# Side-chain swaps in a nanobody against a MaoC-like protein

A cysteine lay at the heart of this site, on a strand where it followed a glutamate, an arginine and a phenylalanine. That short run of charged and oily side chains belonged to our target, a MaoC-like domain-containing protein from Pseudomonadota.

The target sequence: MDTRYLDDLQPGERFCTGGVTLTEAEIIDFAWRYDPQPFHLDTGAAEQSPYGGLIASGFQSLALCFRLFIQTGVLAQSSLGSPGIDELRWLAPVRPGDTLHCEVEVLETRPSSSKPDRGIARLRYAALNQRGETVMTFVIAHLLRRRMG

The starting nanobody, 124 residues long: QVQLQESGGGLVQAGGSLRLSCTTSGFDRYVSAMSWFRQAPGEEREFVGAIFWSSGSTDYADSVKGRFTISRDNAKNTFYLQMNSLKTEDTAVYYCAKAKIGYISRRAEKYDYWGQGTQVTVSS

Folding the sequences together gives this model.
């Protein structure tokens, strides 16, 4: 476990996660639960769509990218949540058999003026496929504890 | 057990080139990021450059940018530092380093695993 508190992060530092391969079954299962559009769950309809085949929900890619970063343990003991996601862009389709990993960059850190034990770290996330193409980007302003020494 | 081993150091005249290698073993089959540092006698370790495995994304210290190139060979679990247009101030012991996770920072204290180092000496 390699927790980073607010004080441990500096702008320009970057993280890279391990990869995960998405299967067709996982894509269809997610779509049935959360995003039942035909091009996410019906292979025949997907082939007739502008995508030319089945693609994962963008929401699945978002959740997966964030899961990959959480599993690194970087935020494990310091995270106090976040008010939201900024500038989410889905840039390329994700297909059965694709392997995604996530790169995360520290954009800025700012201590809280009113609560000295915490502050904000703005992190930029990029999900990349096995060909090195960026398929999605977003920014989260994380509320993080400071290191209590 | 993670192990890093540098090789390829030696004596070279200013303006010359050297290629350093860093061979990795004893960890997960996936190596996501590696960094090069150097240390001259009596000085602290200095960041040279780094690469993320999957994207090929790199970062270089200003003093070496344009002269040094980091690359990798997927088949051999080996990272390379190609050093061109060498200067006498590039004389140092060169180290490869890795954090426990895929991570790049210019600060040496952020790294968990280090090789033994390889000496590079640039004569005028």
């Amino acid at each position: 476990m390699d927790t980073r508190y607010l004080d441990d992060l500096q702008p320009g530092e970057r993280f890279c996660t391990g990869g995960v391969t998405l299967t067709e079954a996982e894509i269809i299962d997610f779509a049935w639960r959360y995003d039942p559009q035909p091009f996410h769950l019906d292979t025949g309809a997907a082939e007739q769509s502008p995508y030319g085949g089945l693609i994962a929900s963008g929401f699945q890619s978002l959740a997966l990218c964030f899961r990959l970063f959480i599993q690194t343990g970087v935020l494990a003991q310091s995270s106090l949540g976040s008010p939201g996601i900024d500038e989410l862009r889905w840039l390329a389709p994700v297909r059965p058999g694709d392997t995604l990993h996530c790169e995360v960059e520290v954009l800025e850190t700012r201590p809280s003026s009113s609560k000295p034990d915490r502050g904000i770290a703005r992190l930029r996330y990029a999900a990349l496929n096995q060909r090195g193409e960026t398929v999605m980007t977003f920014v989260i302003a994380h509320l993080l504890r400071r290191r209590m020494g | 057990q993670v192990q890093l081993q540098e090789s390829g150091g030696g004596l070279v005249q200013a303006g010359g080139s050297l290629r350093l290698s860093c061979t990795t073993s004893g960890f997960d089959r996936y190596v996501s990021a590696m960094s090069w540092f150097r240390q001259a006698p009596g000085e602290e370790r200095e960041f040279v450059g780094a690469i993320f495995w999957s994207s090929g994304s790199t970062d270089y210290a200003d003093s070496v940018k344009g002269r040094f190139t980091i690359s990798r060979d997927n088949a051999k679990n080996t990272f390379y530092l190609q050093m061109n247009s060498l200067k006498t101030e590039d004389t140092a012991v060169y180290y490869c380093a890795k954090a426990k996770i895929g991570y790049i920072s210019r600060r040496a204290e952020k790294y968990d695993y280090w090789g033994q180092g390889t000496q590079v000496t640039v004569s005028s």

Numbering ran sequentially along each chain, with no antibody scheme. All the structures and binding effects here were computed, and only experiments could confirm them.

In the starting model, the binder's CDR3 loop lay along the target strand from Glu13 to Cys16, while CDR2 reached across it to target His101 and Glu103. Each candidate was built from the best design so far, the template, and compared with it.

## Arg106 to Lys

Swapping Arg106 to Lys in the binder's CDR3 gave a better predicted binder. Neither side chain kept a steady hold on the target, and both were positively charged, so the contacts did not explain the gain. Lys106 entered the template.

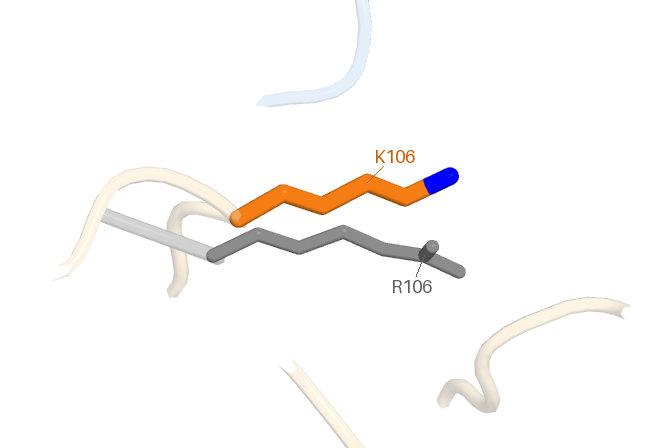
Binder Arg106 to Lys, with the old side chain gray and the new one orange; target residues, blue in close-ups, were too distant to draw here. The close-ups each come from a single predicted structure, whose polar contacts are dashed; the description keeps to bonds found in a majority of the models.

## Ile104 to Lys

With Ile104 to Lys in CDR3, predicted binding was far weaker. The isoleucine's backbone had hydrogen-bonded to the backbone of target Arg14, and the candidate could not be placed reliably. Lysine could offer the same backbone, so the likelier trouble was its positive charge beside that arginine, or the loss of a branched side chain suited to an extended strand.

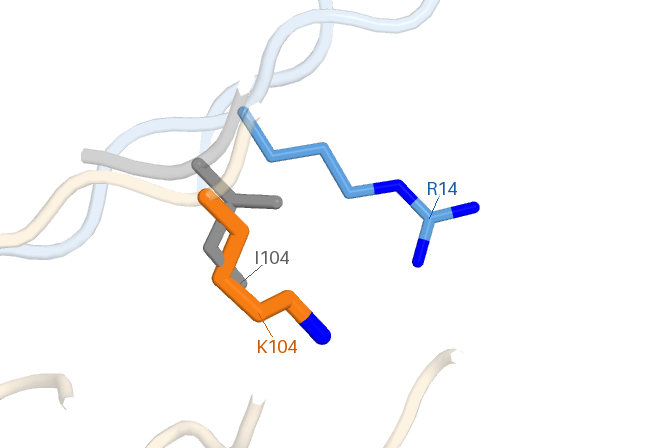
Binder Ile104 to Lys, beside target Arg14.

## Tyr103 to Asn

Tyr103 to Asn, next door in CDR3, made a much poorer predicted binder. The tyrosine had rested against target Glu13 and Phe15 and hydrogen-bonded to the glutamate. With asparagine, no convincing complex emerged. A short polar amide was probably a poor cover for the phenylalanine ring.

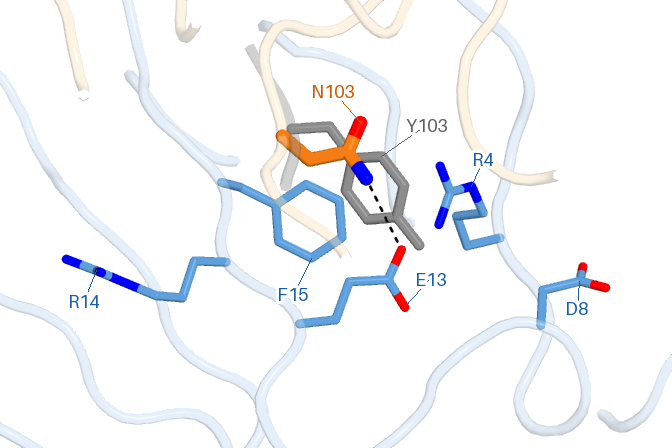
Binder Tyr103 to Asn, among target Arg4, Asp8, Glu13, Arg14 and Phe15.

## Gly102 to Trp

Predicted binding was much weaker after the CDR3 swap Gly102 to Trp. The glycine had made a main-chain hydrogen bond with target Cys16, whereas the candidate's position was uncertain. Backbones must come close to pair, and a bulky indole plausibly held them apart.

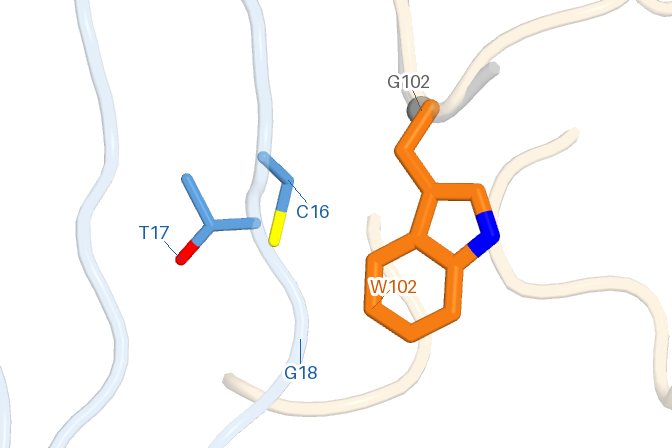
Binder Gly102 to Trp, near target Cys16, Thr17 and Gly18.

## Ser55 to Asn

Over in CDR2, Ser55 to Asn produced a far poorer predicted binder. The serine had hydrogen-bonded to target Glu103, and the new model settled on no trustworthy arrangement. Asparagine can also donate a hydrogen bond, which suggested that the small hydroxyl's reach and geometry mattered.

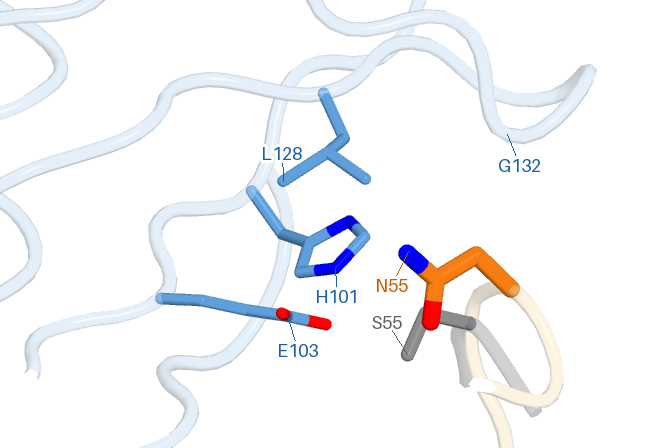
Binder Ser55 to Asn, with target His101, Glu103, Leu128 and Gly132.

## Gly102 to Tyr and Arg107 to Leu

This candidate combined Gly102 to Tyr with Arg107 to Leu, both in CDR3, and its predicted binding was far weaker. In the template, Gly102 paired with target Cys16. Binder Arg107 lay against target Gln10, hydrogen-bonded to it and to the Asp8 backbone, and formed a salt bridge with Glu13. The candidate had no dependable placement. Crowding by the ring, leucine's inability to replace those polar links, or both could have been responsible.

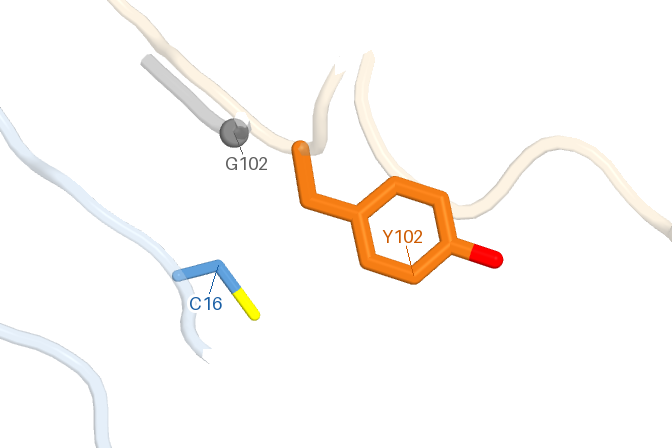
Binder Gly102 to Tyr, beside target Cys16.

## Ser55 to Glu and Tyr103 to Phe

Together, Ser55 to Glu in CDR2 and Tyr103 to Phe in CDR3 gave a poorer predicted binder. Position 55 lost its hydrogen bond to target Glu103 and only grazed Gln130. The new phenylalanine still leaned on target Glu13 and Phe15 but no longer hydrogen-bonded to Glu13. Elsewhere, binder Trp53 came to rest on target His101. Offering an acid where a target acid had accepted a hydrogen bond looked unfavorable, though the two swaps could not be judged separately.

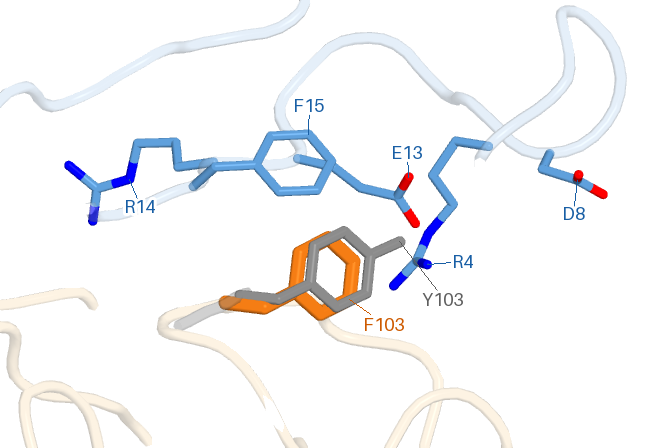
Binder Tyr103 to Phe, with target Arg4, Asp8, Glu13, Arg14 and Phe15.

## Ser105 to Arg

Ser105 to Arg in CDR3 left predicted binding much weaker. The serine had nestled against target Glu13 and hydrogen-bonded to it. You might expect arginine to suit a glutamate, yet the model found no clear way to seat this candidate. Presumably the long side chain did not fit where the serine had.

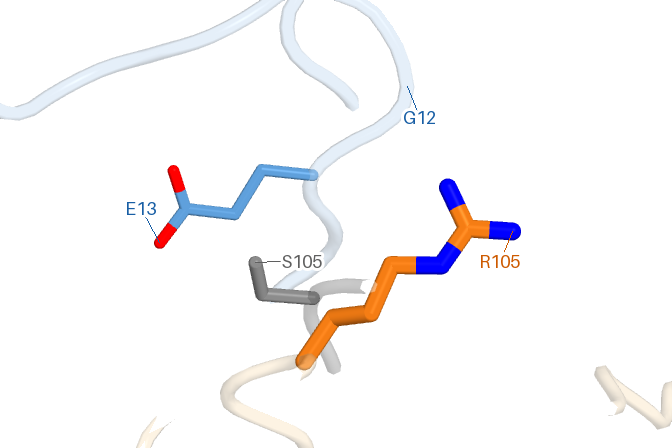
Binder Ser105 to Arg, next to target Gly12 and Glu13.

## Ile104 to Arg

The candidate carrying Ile104 to Arg was a far poorer predicted binder. Where this CDR3 residue had paired with the backbone of target Arg14, there was now no reliable structure to inspect. The result echoed lysine and supported the inference that a long, positive side chain was unsuitable here.

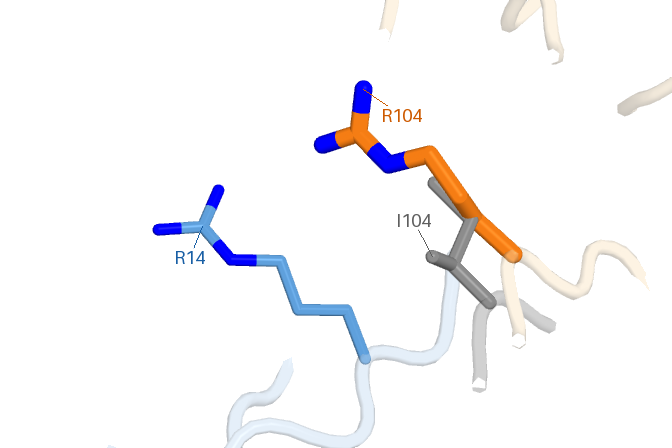
Binder Ile104 to Arg, alongside target Arg14.

## Phe52 to Thr and Lys110 to Arg

When Phe52 to Thr in CDR2 came with Lys110 to Arg in CDR3, predicted binding was far weaker. The phenylalanine had spread over target Arg14, Phe15, Cys16 and Glu103. Threonine touched Cys16 and hydrogen-bonded to Glu103, while binder Ser57 lost its hydrogen bond to target Arg14.

Binder Lys110 had only brushed target Asp8 and Glu13. Arginine settled against Asp8 with a salt bridge and a hydrogen bond to its backbone, but also approached the like charge of target Arg4. Binder Ile101 gained contact with target Met1. These additions may have been outweighed by the missing ring, although neither swap was tested alone.

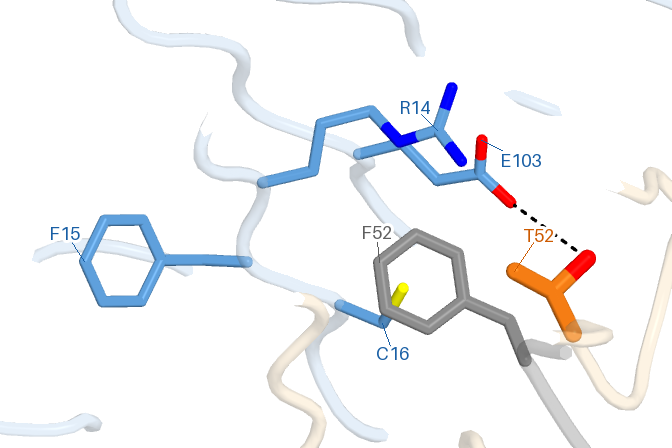
Binder Phe52 to Thr, facing target Arg14, Phe15, Cys16 and Glu103.

## Phe52 to Met and Gly102 to Arg

Pairing Phe52 to Met with Gly102 to Arg yielded a much poorer predicted binder. The old residues had converged on target Cys16, the CDR2 ring by packing and the CDR3 glycine through its backbone. The new complex was too uncertain to read. Methionine lacked the flat face and arginine added bulk, and either might have disturbed the fit.

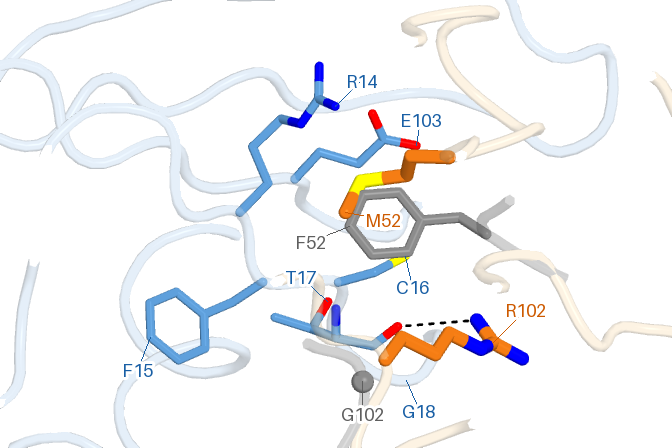
Binder Phe52 to Met and Gly102 to Arg, with target Arg14 through Gly18 and Glu103.

## Gly102 to Asn

On its own, Gly102 to Asn made predicted binding far weaker. Asparagine kept the backbone hydrogen bond with target Cys16 and even pressed against that residue. Farther along CDR3, however, binder Ser105 lost both its hydrogen bond and its packing with target Glu13. Even a modest side chain seemed to be accommodated only at the expense of the rest of the loop.

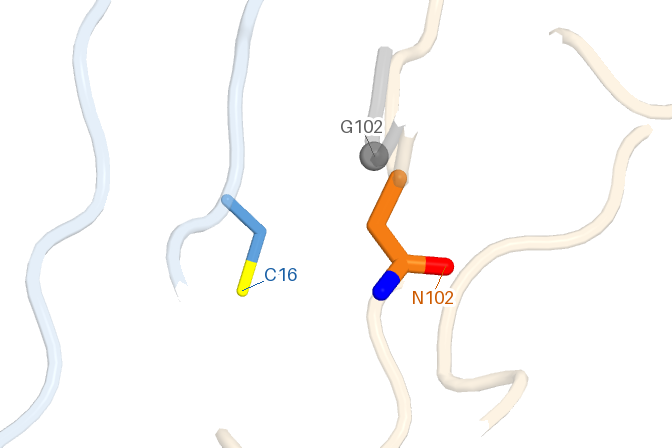
Binder Gly102 to Asn, next to target Cys16.

## Ile104 to Trp and Arg107 to Gln

The CDR3 swaps Ile104 to Trp and Arg107 to Gln resulted in a much poorer predicted binder. The isoleucine had paired with target Arg14, and the arginine had engaged target Asp8, Gln10 and Glu13. No credible binding position was found afterward. Neutral glutamine could not form the salt bridge, and tryptophan may have been too large, but their shares of the loss remained unknown.

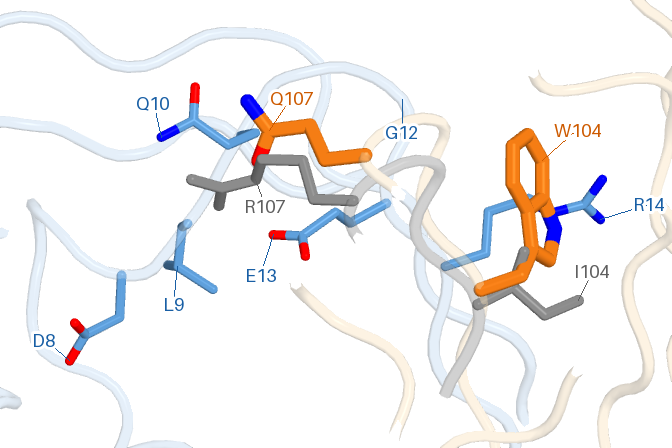
Binder Ile104 to Trp and Arg107 to Gln, with target residues including Asp8, Gln10, Glu13 and Arg14.

## Thr58 to Ala and Tyr103 to Leu

With Thr58 to Ala in CDR2 and Tyr103 to Leu in CDR3, predicted binding was far stronger. The threonine had only skimmed target Arg14, and alanine made no lasting contact. Leucine stayed against target Phe15 but gave up the tyrosine's hold on Glu13. Meanwhile, binder Lys110 gained a salt bridge with that glutamate and a hydrogen bond to target Gln10.

One reading was that leucine preserved the oily cover that asparagine had lacked, while leaving more room than an aromatic ring for the lysine to approach. Still, the credit belonged to the pair, and both swaps joined the template.

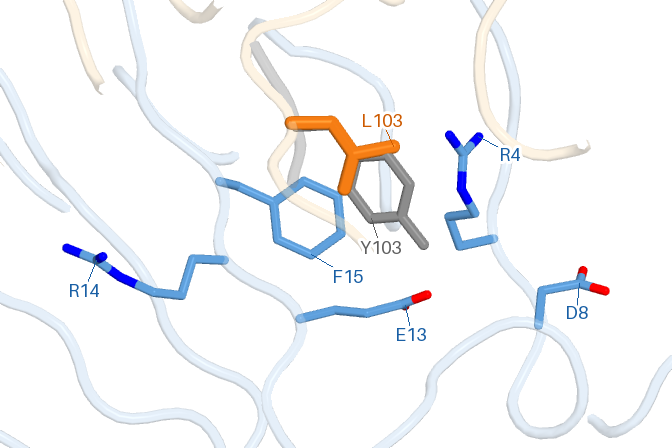
Binder Tyr103 to Leu, amid target Arg4, Asp8, Glu13, Arg14 and Phe15.

## Phe52 to Leu and Gly102 to Leu

Phe52 to Leu plus Gly102 to Leu made a far poorer predicted binder than the new template. The CDR2 ring had covered target Arg14 through Cys16 and Glu103, and the CDR3 glycine had paired with Cys16. The candidate's placement was unresolved. Earlier single swaps suggested that losing the glycine could have been enough, so this said little about leucine at position 52.

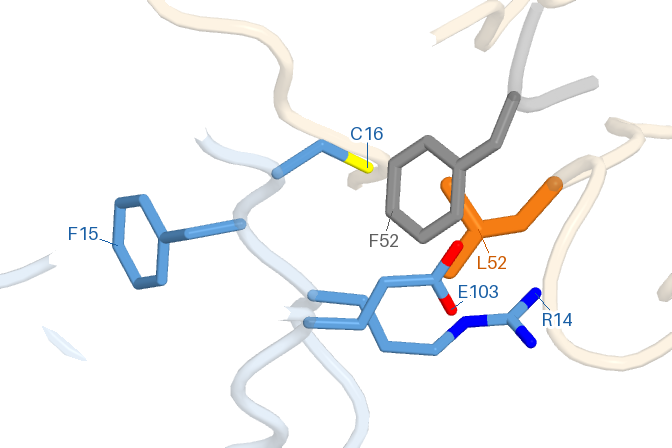
Binder Phe52 to Leu, near target Arg14, Phe15, Cys16 and Glu103.

## Phe52 to Trp and Ile104 to Gln

After Phe52 to Trp in CDR2 and Ile104 to Gln in CDR3, predicted binding was much weaker. Tryptophan still covered target Arg14, Phe15 and Cys16 but no longer Glu103. Glutamine retained the backbone pairing with Arg14 and added a hydrogen bond to it, and binder Tyr30 met target Gly18. However, binder Ser55 and Ser57 lost their hydrogen bonds to target Glu103 and Arg14, respectively. The larger ring may have displaced CDR2, though a cost from glutamine could not be excluded.

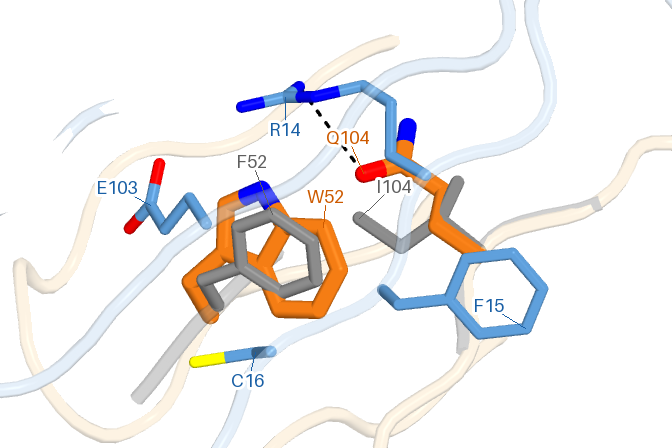
Binder Phe52 to Trp and Ile104 to Gln, with target Arg14, Phe15, Cys16 and Glu103.

## Arg107 to Lys

Arg107 to Lys in CDR3 left predicted binding essentially unchanged. In this template the arginine simply lay against target Gln10, and lysine did likewise. Either long, positive side chain apparently served, and the template kept its arginine.

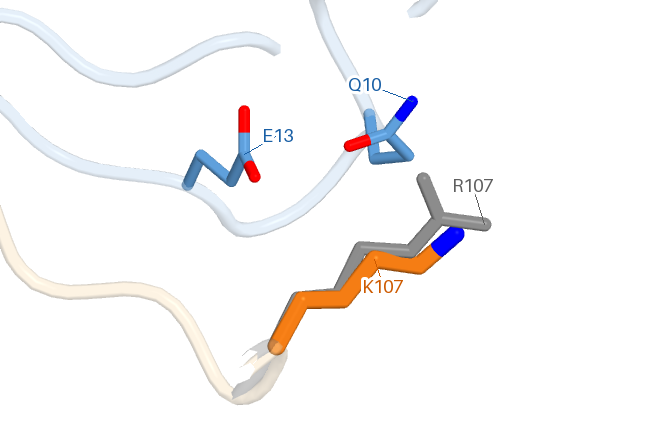
Binder Arg107 to Lys, beside target Gln10 and Glu13.

## Val31 to Gly

In CDR1, Val31 to Gly gave a better predicted binder. Valine had made no persistent contact, and glycine only lightly touched target Cys16, Thr17 and Gly18. Its neighbor, binder Tyr30, now lay against target Gly18, Gly19 and Thr99. Removing the branched side chain may have let the loop bring that ring onto the surface. The swap was carried forward.

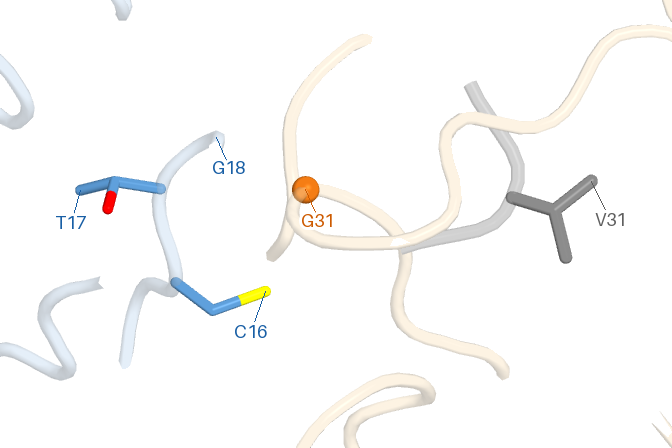
Binder Val31 to Gly, with the old binder laid onto the new pose, near target Cys16, Thr17 and Gly18.

## Val31 to Gly, Thr58 to Ala, Tyr103 to Leu and Arg106 to Lys together

The candidate carrying these four swaps was the best of the series. It was a far better predicted binder than the start, and its interface was modelled with confidence.

Its sequence: QVQLQESGGGLVQAGGSLRLSCTTSGFDRYGSAMSWFRQAPGEEREFVGAIFWSSGSADYADSVKGRFTISRDNAKNTFYLQMNSLKTEDTAVYYCAKAKIGLISKRAEKYDYWGQGTQVTVSS

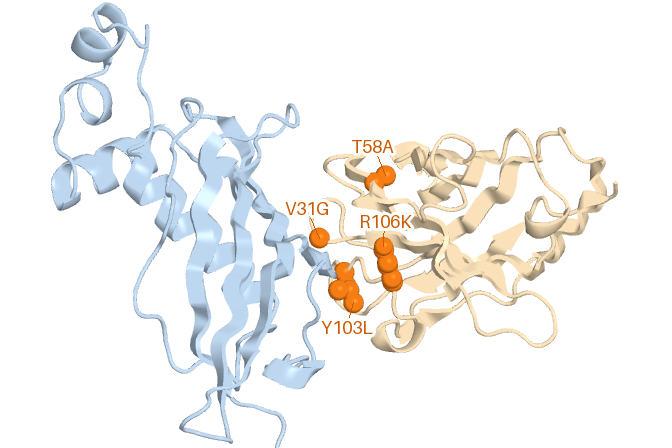
The whole final complex, with the target pale blue, the binder pale orange and the side chains that differed from the start as orange spheres.

## What this target wanted from a binder

The predictions favored a CDR3 that paired closely with the target strand, with binder Gly102 bonded to the backbone of Cys16 and Ile104 to that of Arg14. Position 102 appeared to need glycine, since every candidate with a side chain there fared far worse. At 104, isoleucine was preferred, and long positive side chains were the clearest thing to avoid.

Binder position 103 seemed to need a hydrophobic partner for target Phe15, with leucine doing best in the company of Ala58. Around target Glu13 and Gln10, the favored binder residues were a small Ser105 rather than arginine, a salt-bridging Lys110, and either arginine or lysine at 107.

In CDR2, the models favored Phe52 across the strand, although its replacements were only tried alongside other swaps. Binder Ser55 and Ser57 supplied short-reach hydrogen bonds to target Glu103 and Arg14, and binder Asp59 formed a salt bridge with that arginine. Candidates with an amide or an acid at 55 did worse. In CDR1, glycine at 31 was preferred, apparently because it helped Tyr30 reach the target. Overall, the predictions favored compact side chains where the chains ran closest, and argued against adding a contact at the cost of a neighbor's hydrogen bond.